# Shaping a nanobody against a phage tail assembly chaperone

The target, phage tail assembly chaperone G from *Jeotgalibacillus aurantiacus*, possibly a single domain of it: MEITLQVIDEQNEVEEKHFSVPFVPASTMLAYFEIEEKIENKKQLKPSEIKLYVDLIVKTFRNQFTAEEFFDGVPSHQLMGVITEFILSINKDPYADKKGEPSGERQKTVN

The starting nanobody: DVQLQASGGGSVQAGGSLRLSCVASQNLSGLTLLGWYRQVPGSQRERVALIFFGYINYAGSVEGRFTISRDNAKNSIYLQMNNLKPEDSAVYYCRAQSRGGYWGQGTQVTVSS

Here is the predicted structure of the unmutated complex.
């Protein structure tokens, strides 16, 4: 699982910082379930609820960045897309891990 | 547990339209990330469309032709498919990604040239 943040350096230039984790821990899945229970039956997310997902991202990435660094490092039009892809990564496609398939999603997802 | 049932498939000539429906066995308002996938025999399922509150994403091959929507009052999500092409022929599945991911049974779409 990978996330890229846009960071402005001292020269006012944009640098991409790449972060990765080797796997999604079960604790992330349990926390995701708790978030979903809190927002159940909502039609629209509040900023505080969006932050719940971002705090889970930060924790899953083992505090390699803060929530502030995340919000400042993600272009505004990409925020919901980044959150959505994170949610999808918690529940990997069960068809990608078929028995005896050494090349499941490897060629499509390796970068 | 949520059970999903997709329907509305069928045979249509190229350029035609179909509307797929997916009905949940339980209240959809508790399901936040919903989507449509399709599969051609011998291939992996591919993502067609997602809806997550106000966020919608389409596969490039269907953008501008397909529209995902949801109706919580009817416990349903929909895929409106316009200007269908033979390469759109597949079994279509709905998925609810909340709390562990749930799949519907598929509905066949066949587009003849």
């Amino acid at each position: 699982m990978e996330i890229t943040l846009q960071v402005i350096d001292e020269q006012n230039e944009v640098e991409e910082k790449h972060f990765s984790v080797p796997f999604v821990p079960a604790s992330t899945m349990l926390a995701y379930f708790e978030i979903e229970e809190k927002i159940e039956n909502k039609k629209q997310l509040k900023p505080s609820e969006i932050k719940l997902y971002v705090d889970l991202i930060v924790k899953t990435f083992r505090n390699q960045f803060t929530a502030e660094e995340f919000f400042d490092g993600v272009p505004s039009h990409q925020l919901m897309g980044v959150i959505t892809e994170f949610i999808l990564s918690i529940n990997k496609d069960p068809y990608a891990d078929k028995k005896g398939e050494p090349s499941g999603e490897r060629q499509k997802t390796v970068n | 547990d949520v059970q999903l049932q997709a329907s509305g498939g069928g045979s249509v000539q190229a350029g035609g339209s179909l509307r797929l429906s997916c009905v949940a066995s339980q209240n959809l308002s508790g399901l936040t990330l919903l989507g449509w996938y399709r599969q051609v025999p011998g291939s992996q399922r591919e993502r067609v469309a997602l809806i997550f509150f106000g966020y919608i994403n389409y596969a490039g091959s269907v953008e501008g032709r397909f529209t995902i929507s949801r109706d919580n009052a009817k416990n349903s999500i929909y895929l409106q498919m316009n200007n269908l092409k033979p390469e759109d022929s597949a079994v279509y599945y709905c998925r609810a990604q909340s709390r562990g991911g749930y799949w519907g049974q598929g509905t066949q779409v066949t587009v003849s040239s």

The site spans target helices bearing Y32 to I39, Y53 and M80 to I90, plus loops around E40 to L45 and N91. The binder meets it mainly through its three CDR loops. Numbering is sequential along each chain, with no antibody scheme.

All structures and binding effects here are computed estimates, untested by experiment. Each trial makes substitutions in the parent, the best binder so far.

## CDR1 and the target helices

Is L33T with Q97Y predicted to enhance affinity, reduce it or leave it alone? To reduce it greatly. In the parent, L33 rests against target T84, I87 and L88, and Q97 in CDR3 touches target L88. The variant has no reliable pose, so its contacts cannot explain the result. The parent stays.

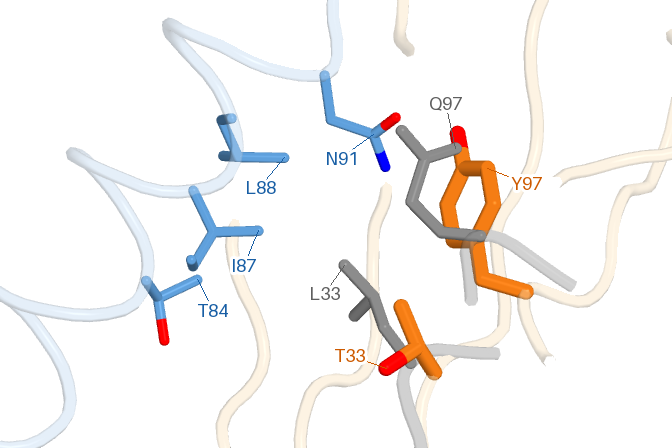
L33T and Q97Y near target T84, I87, L88 and N91, with old side chains gray, new ones orange and target residues blue. Each close-up shows one of several predicted models, with close polar atoms joined by dashes; the description keeps to bonds found in a majority of the models.

Does G30S with L33I strengthen or weaken the modeled complex? It strengthens it. G30 only grazes the target, whereas S30 lies against target E40. I33 keeps a hydrophobic side chain on target I87 and L88. The pose shifts, and binder R99 gains a salt bridge to target E37. Either substitution could be responsible, and both carry forward.

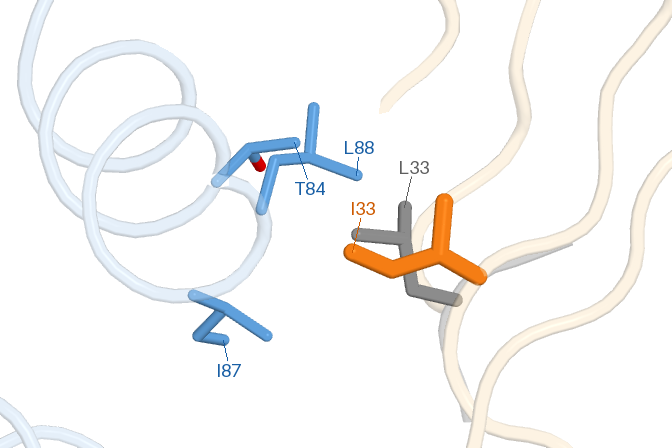
L33I beside target T84, I87 and L88.

Is L31S expected to hold the target more firmly than the parent does? Yes, more firmly. L31 has no steady contact, but S31 fits against target I39 and E40 and hydrogen-bonds to the E40 backbone. Binder S29 trades target N41 for that same backbone. A small polar residue probably lets CDR1 settle against this helix end. This variant becomes the parent.

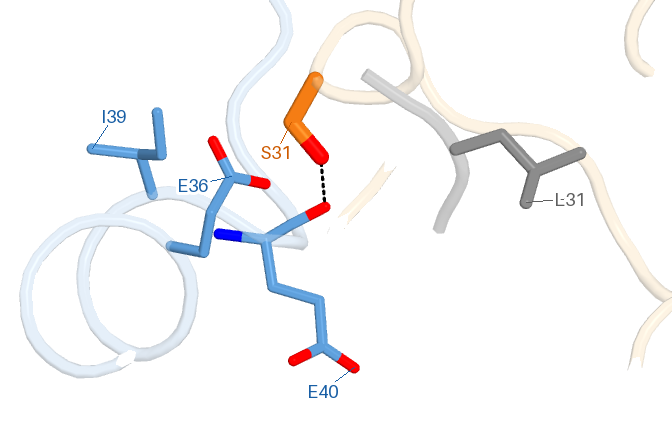
L31S near target E36, I39 and E40, with the old binder laid onto the new pose.

Does I33G with L50V sacrifice predicted binding strength? Yes, a great deal. Glycine gives up the packing of I33 on target T84, I87 and L88, and binder S29 and S31 lose their backbone hydrogen bonds. V50 in CDR2 meets target T84 and L88 more closely than L50 does, but apparently cannot compensate. Neither is kept.

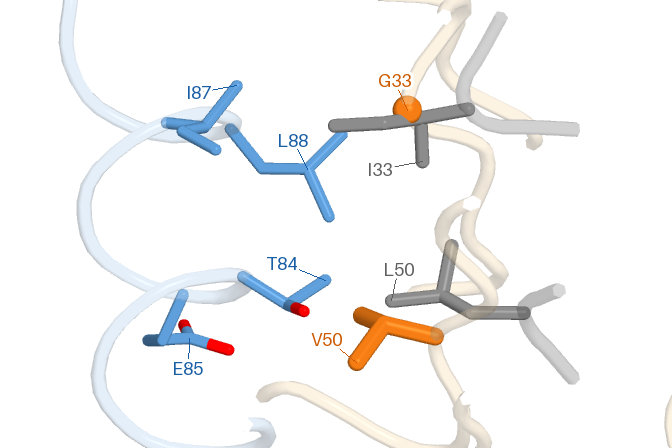
I33G and L50V beside target T84, E85, I87 and L88.

## CDR3, CDR2 and the flanking target loops

Which way does computed binding move with R99P and G101R, both in CDR3? It stays about flat. P99 lies on target Y32, F33 and E36 but forfeits the arginine's salt bridge to target E40. Unlike glycine, R101 reaches target N91 and K92, hydrogen-bonding to the N91 backbone. Gains and losses may cancel, and the parent stays.

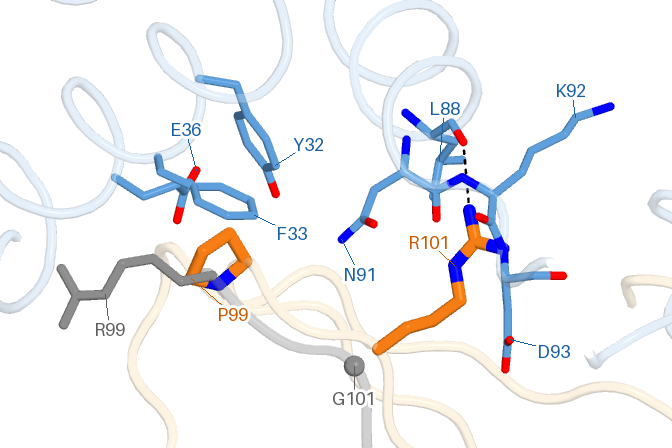
R99P and G101R among target Y32, F33, E36, N91 and K92.

How would you classify the predicted effect of S29D with F53Y? Affinity-reducing. D29 touches target N41 but loses the serine's hydrogen bond to the backbone of target E40, an acidic neighbor that may repel it. The binder's new tyrosine stays along target K43 to L45 but exchanges I39 for K42. Binder S31 also loses its hold, and the pair is dropped.

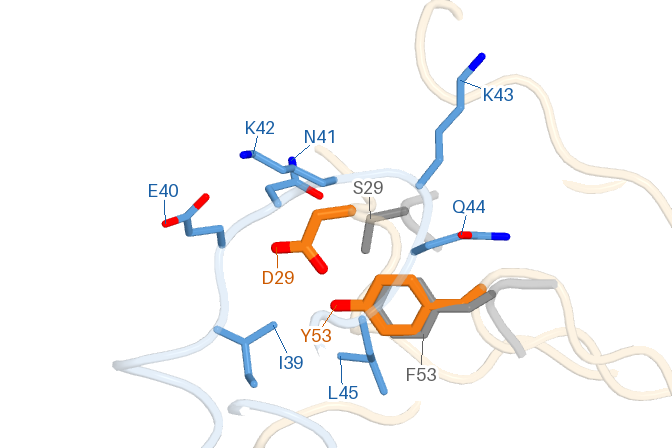
S29D and F53Y along target I39 to L45.

Does F53T strengthen or weaken the predicted complex? It weakens it. Binder F53 spans target I39, K43, Q44 and L45, while threonine reaches only L45. The shifted pose adds a backbone hydrogen bond from binder G54 to target K43 but loosens CDR1. This lone substitution suggests that the loop needs a broad nonpolar surface against it. F53 stays.

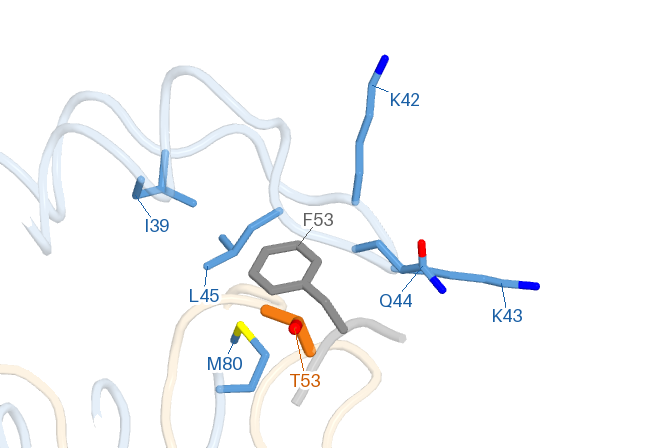
F53T beside target I39 and K42 to L45.

Would F53Y with R99N bind more firmly than the parent in the model? No, far less firmly. The tyrosine again leaves target I39, and binder S31 again disengages. N99 merely brushes target F33, lacking the length and charge that let arginine pair with target E40. Both changes may contribute, and neither is kept.

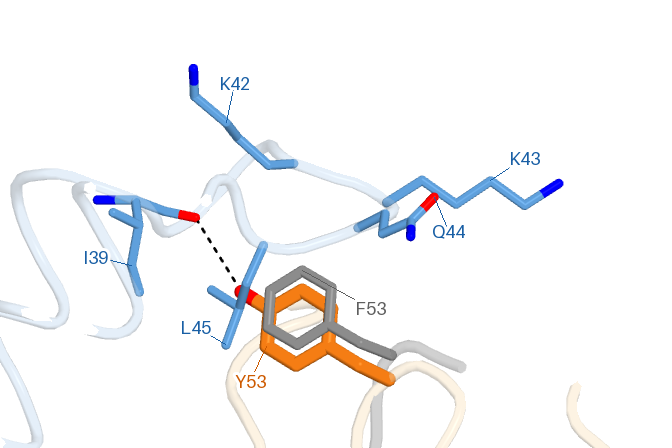
F53Y beside target I39 and K42 to L45.

Do N57E and G101V cost any predicted strength? No, strength improves. Neither original residue has a steady contact. V101 now rests on target N91, and binder F52 gains contact with target Y53. E57 in CDR2 sits near the like charge of target E85, so its contacts do not explain the gain. Valine is the more plausible contributor, though untested alone. Both enter the parent.

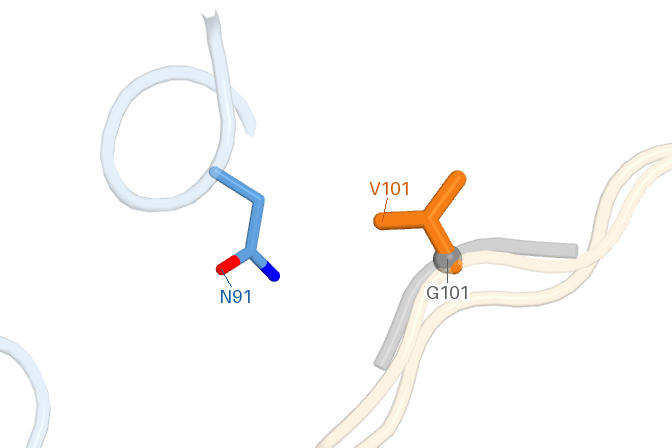
G101V beside target N91.

In which direction do F53Y and Y55R move modeled binding? Sharply downward. The tyrosine at 53 hydrogen-bonds to the backbone of target I39 but leaves K42 to Q44. R55 touches target M80 without covering G81 as Y55 does. The new hydrogen bond seems a poor trade for the lost packing, so the parent stays.

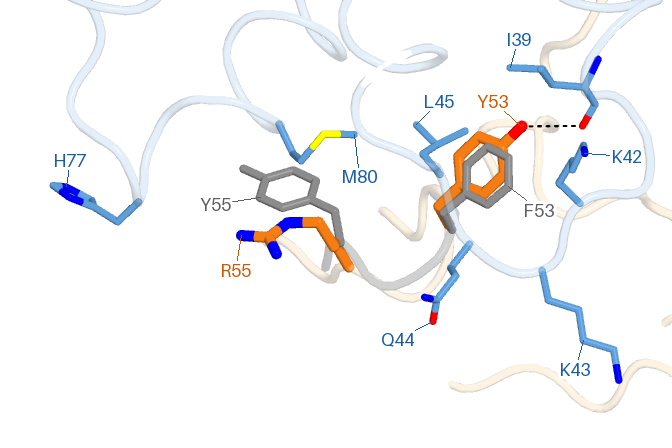
F53Y and Y55R near target I39, K42 to L45, H77 and M80.

Is Y55S with S98T predicted to be enhancing, reducing or neutral for affinity? Reducing. T98 in CDR3 preserves the backbone hydrogen bond to target Y32, while S55 keeps target M80 but loses G81. A glycine leaves a helix surface open for a flat ring, so losing the tyrosine is the likelier cause. Both are discarded.

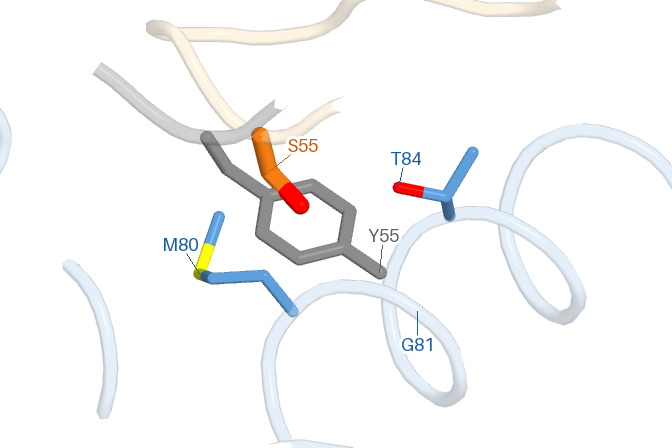
Y55S beside target M80, G81 and T84.

## CDR1 and CDR3 across the helical face

Do S31P and R99P make the computed complex stronger or weaker? Weaker. P31 shifts from target I39 and E40 to E36 and I39, and binder S29 loses its hydrogen bond. P99 again lies on target Y32, F33 and E36 without a salt bridge. Unlike the earlier R99P trial, there is no new arginine at 101 that might offset this. The parent stays.

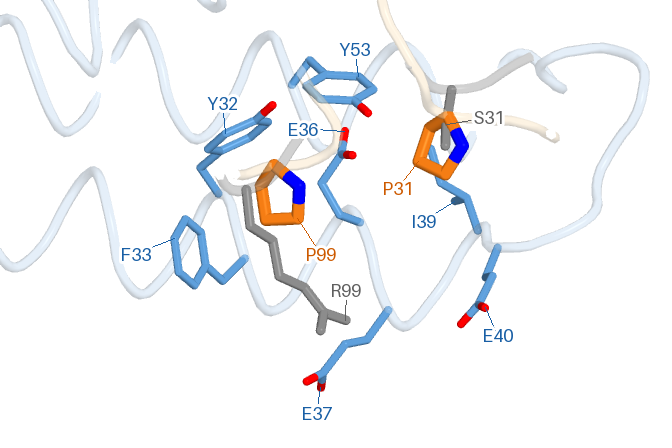
S31P and R99P near target Y32, F33, E36, I39 and E40.

Should we expect I33F with R99I to grip the target more firmly? No, much less firmly. The phenylalanine meets the same target T84, I87 and L88 as isoleucine, but binder F52 loses target I87, perhaps through crowding. I99 retains target F33 and cannot pair with E40. The two effects are inseparable here, and neither substitution is kept.

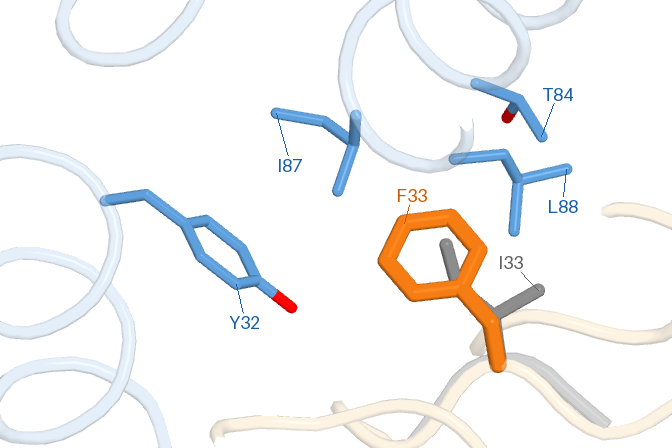
I33F beside target Y32, T84, I87 and L88.

Is predicted strength sacrificed by S31N with R99N? Yes, heavily. N31 hydrogen-bonds to target E36 but leaves I39 and E40, and binder S29 loses its bond to the E40 backbone. N99 touches target F33 without the salt bridge. Together these changes loosen the hold on target E40 from both loops, a plausible cause. The pair is dropped.

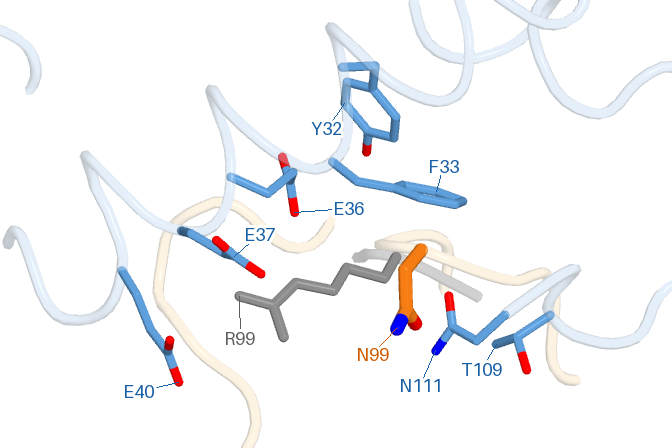
R99N near target Y32, F33, E36, E37 and E40.

Where does modeled binding go with S31G and I33T? Steeply down. G31 has almost no contact where serine meets target I39 and E40. T33, smaller and more polar than isoleucine, keeps only L88 of the target patch formed by T84, I87 and L88. CDR1 thus loses packing on both helices, which probably explains the fall. The parent stays.

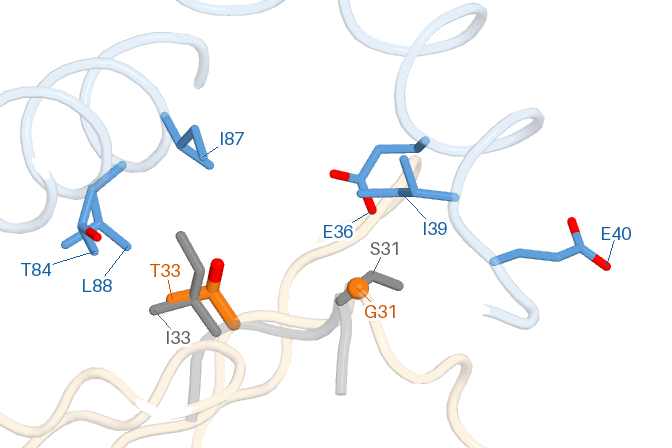
S31G and I33T near target E36, I39, E40, T84, I87 and L88.

How does Q97Y with V101Q classify in predicted affinity? As enhancing. Q97 touches target L88 and hydrogen-bonds to the I87 backbone. Y97 retains both interactions, adds packing on target I87 and N91, and bonds to the N91 backbone. Q101 replaces valine's packing on N91 with a hydrogen bond to its backbone. Helix ends expose backbone groups that suit such partners. The earlier loss with Q97Y may therefore reflect L33T or the different parent. Both substitutions are kept.

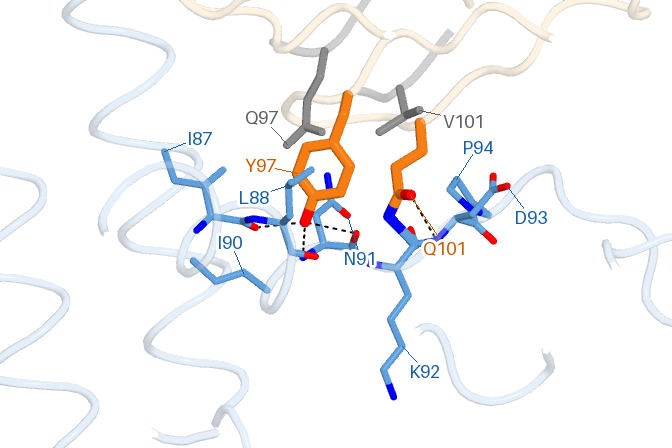
Q97Y and V101Q beside target I87, L88 and I90 to P94.

## The whole interface

That variant is the best overall: DVQLQASGGGSVQAGGSLRLSCVASQNLSSSTILGWYRQVPGSQRERVALIFFGYIEYAGSVEGRFTISRDNAKNSIYLQMNNLKPEDSAVYYCRAYSRGQYWGQGTQVTVSS

It carries G30S, L31S, L33I, N57E, Q97Y and G101Q. It is predicted to bind far better than the starting nanobody, with a confidently modeled interface.

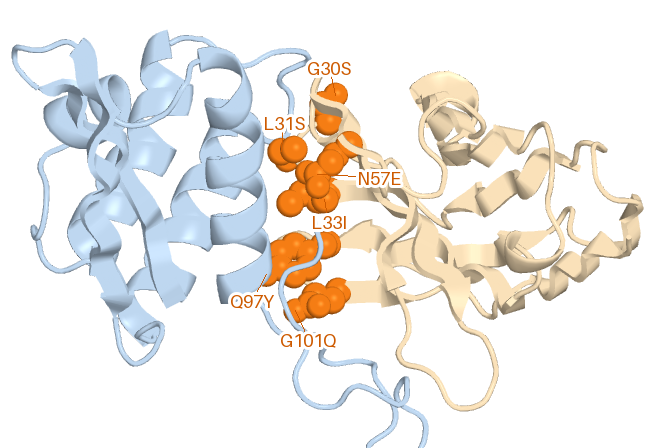
The final complex, with the target pale blue, the binder pale orange and side chains that differ from the start as orange spheres.

## What the target wants

The predictions favor a medium-sized aliphatic residue at binder position 33, covering target T84, I87 and L88. They favor aromatics in CDR2: F52 on target Y53, M80 and I87, F53 along target I39 and K42 to L45, and Y55 over target M80 and G81.

Around this core, the models favor serines at binder positions 29 and 31, near target E36 to E40. Binder R99 pairs with target E37 and E40, and framework R47, never varied, pairs with target E85. Binder Y97 and Q101, introduced together, supply hydrogen bonds to the target backbone around N91.

The predictions argue against threonine at binder position 53. With less certainty, because these changes came in pairs, they also disfavor tyrosine there, aspartate at 29, and glycine, threonine or phenylalanine at 33. The same caution applies to replacing S31 or Y55, or removing R99 without compensating contacts.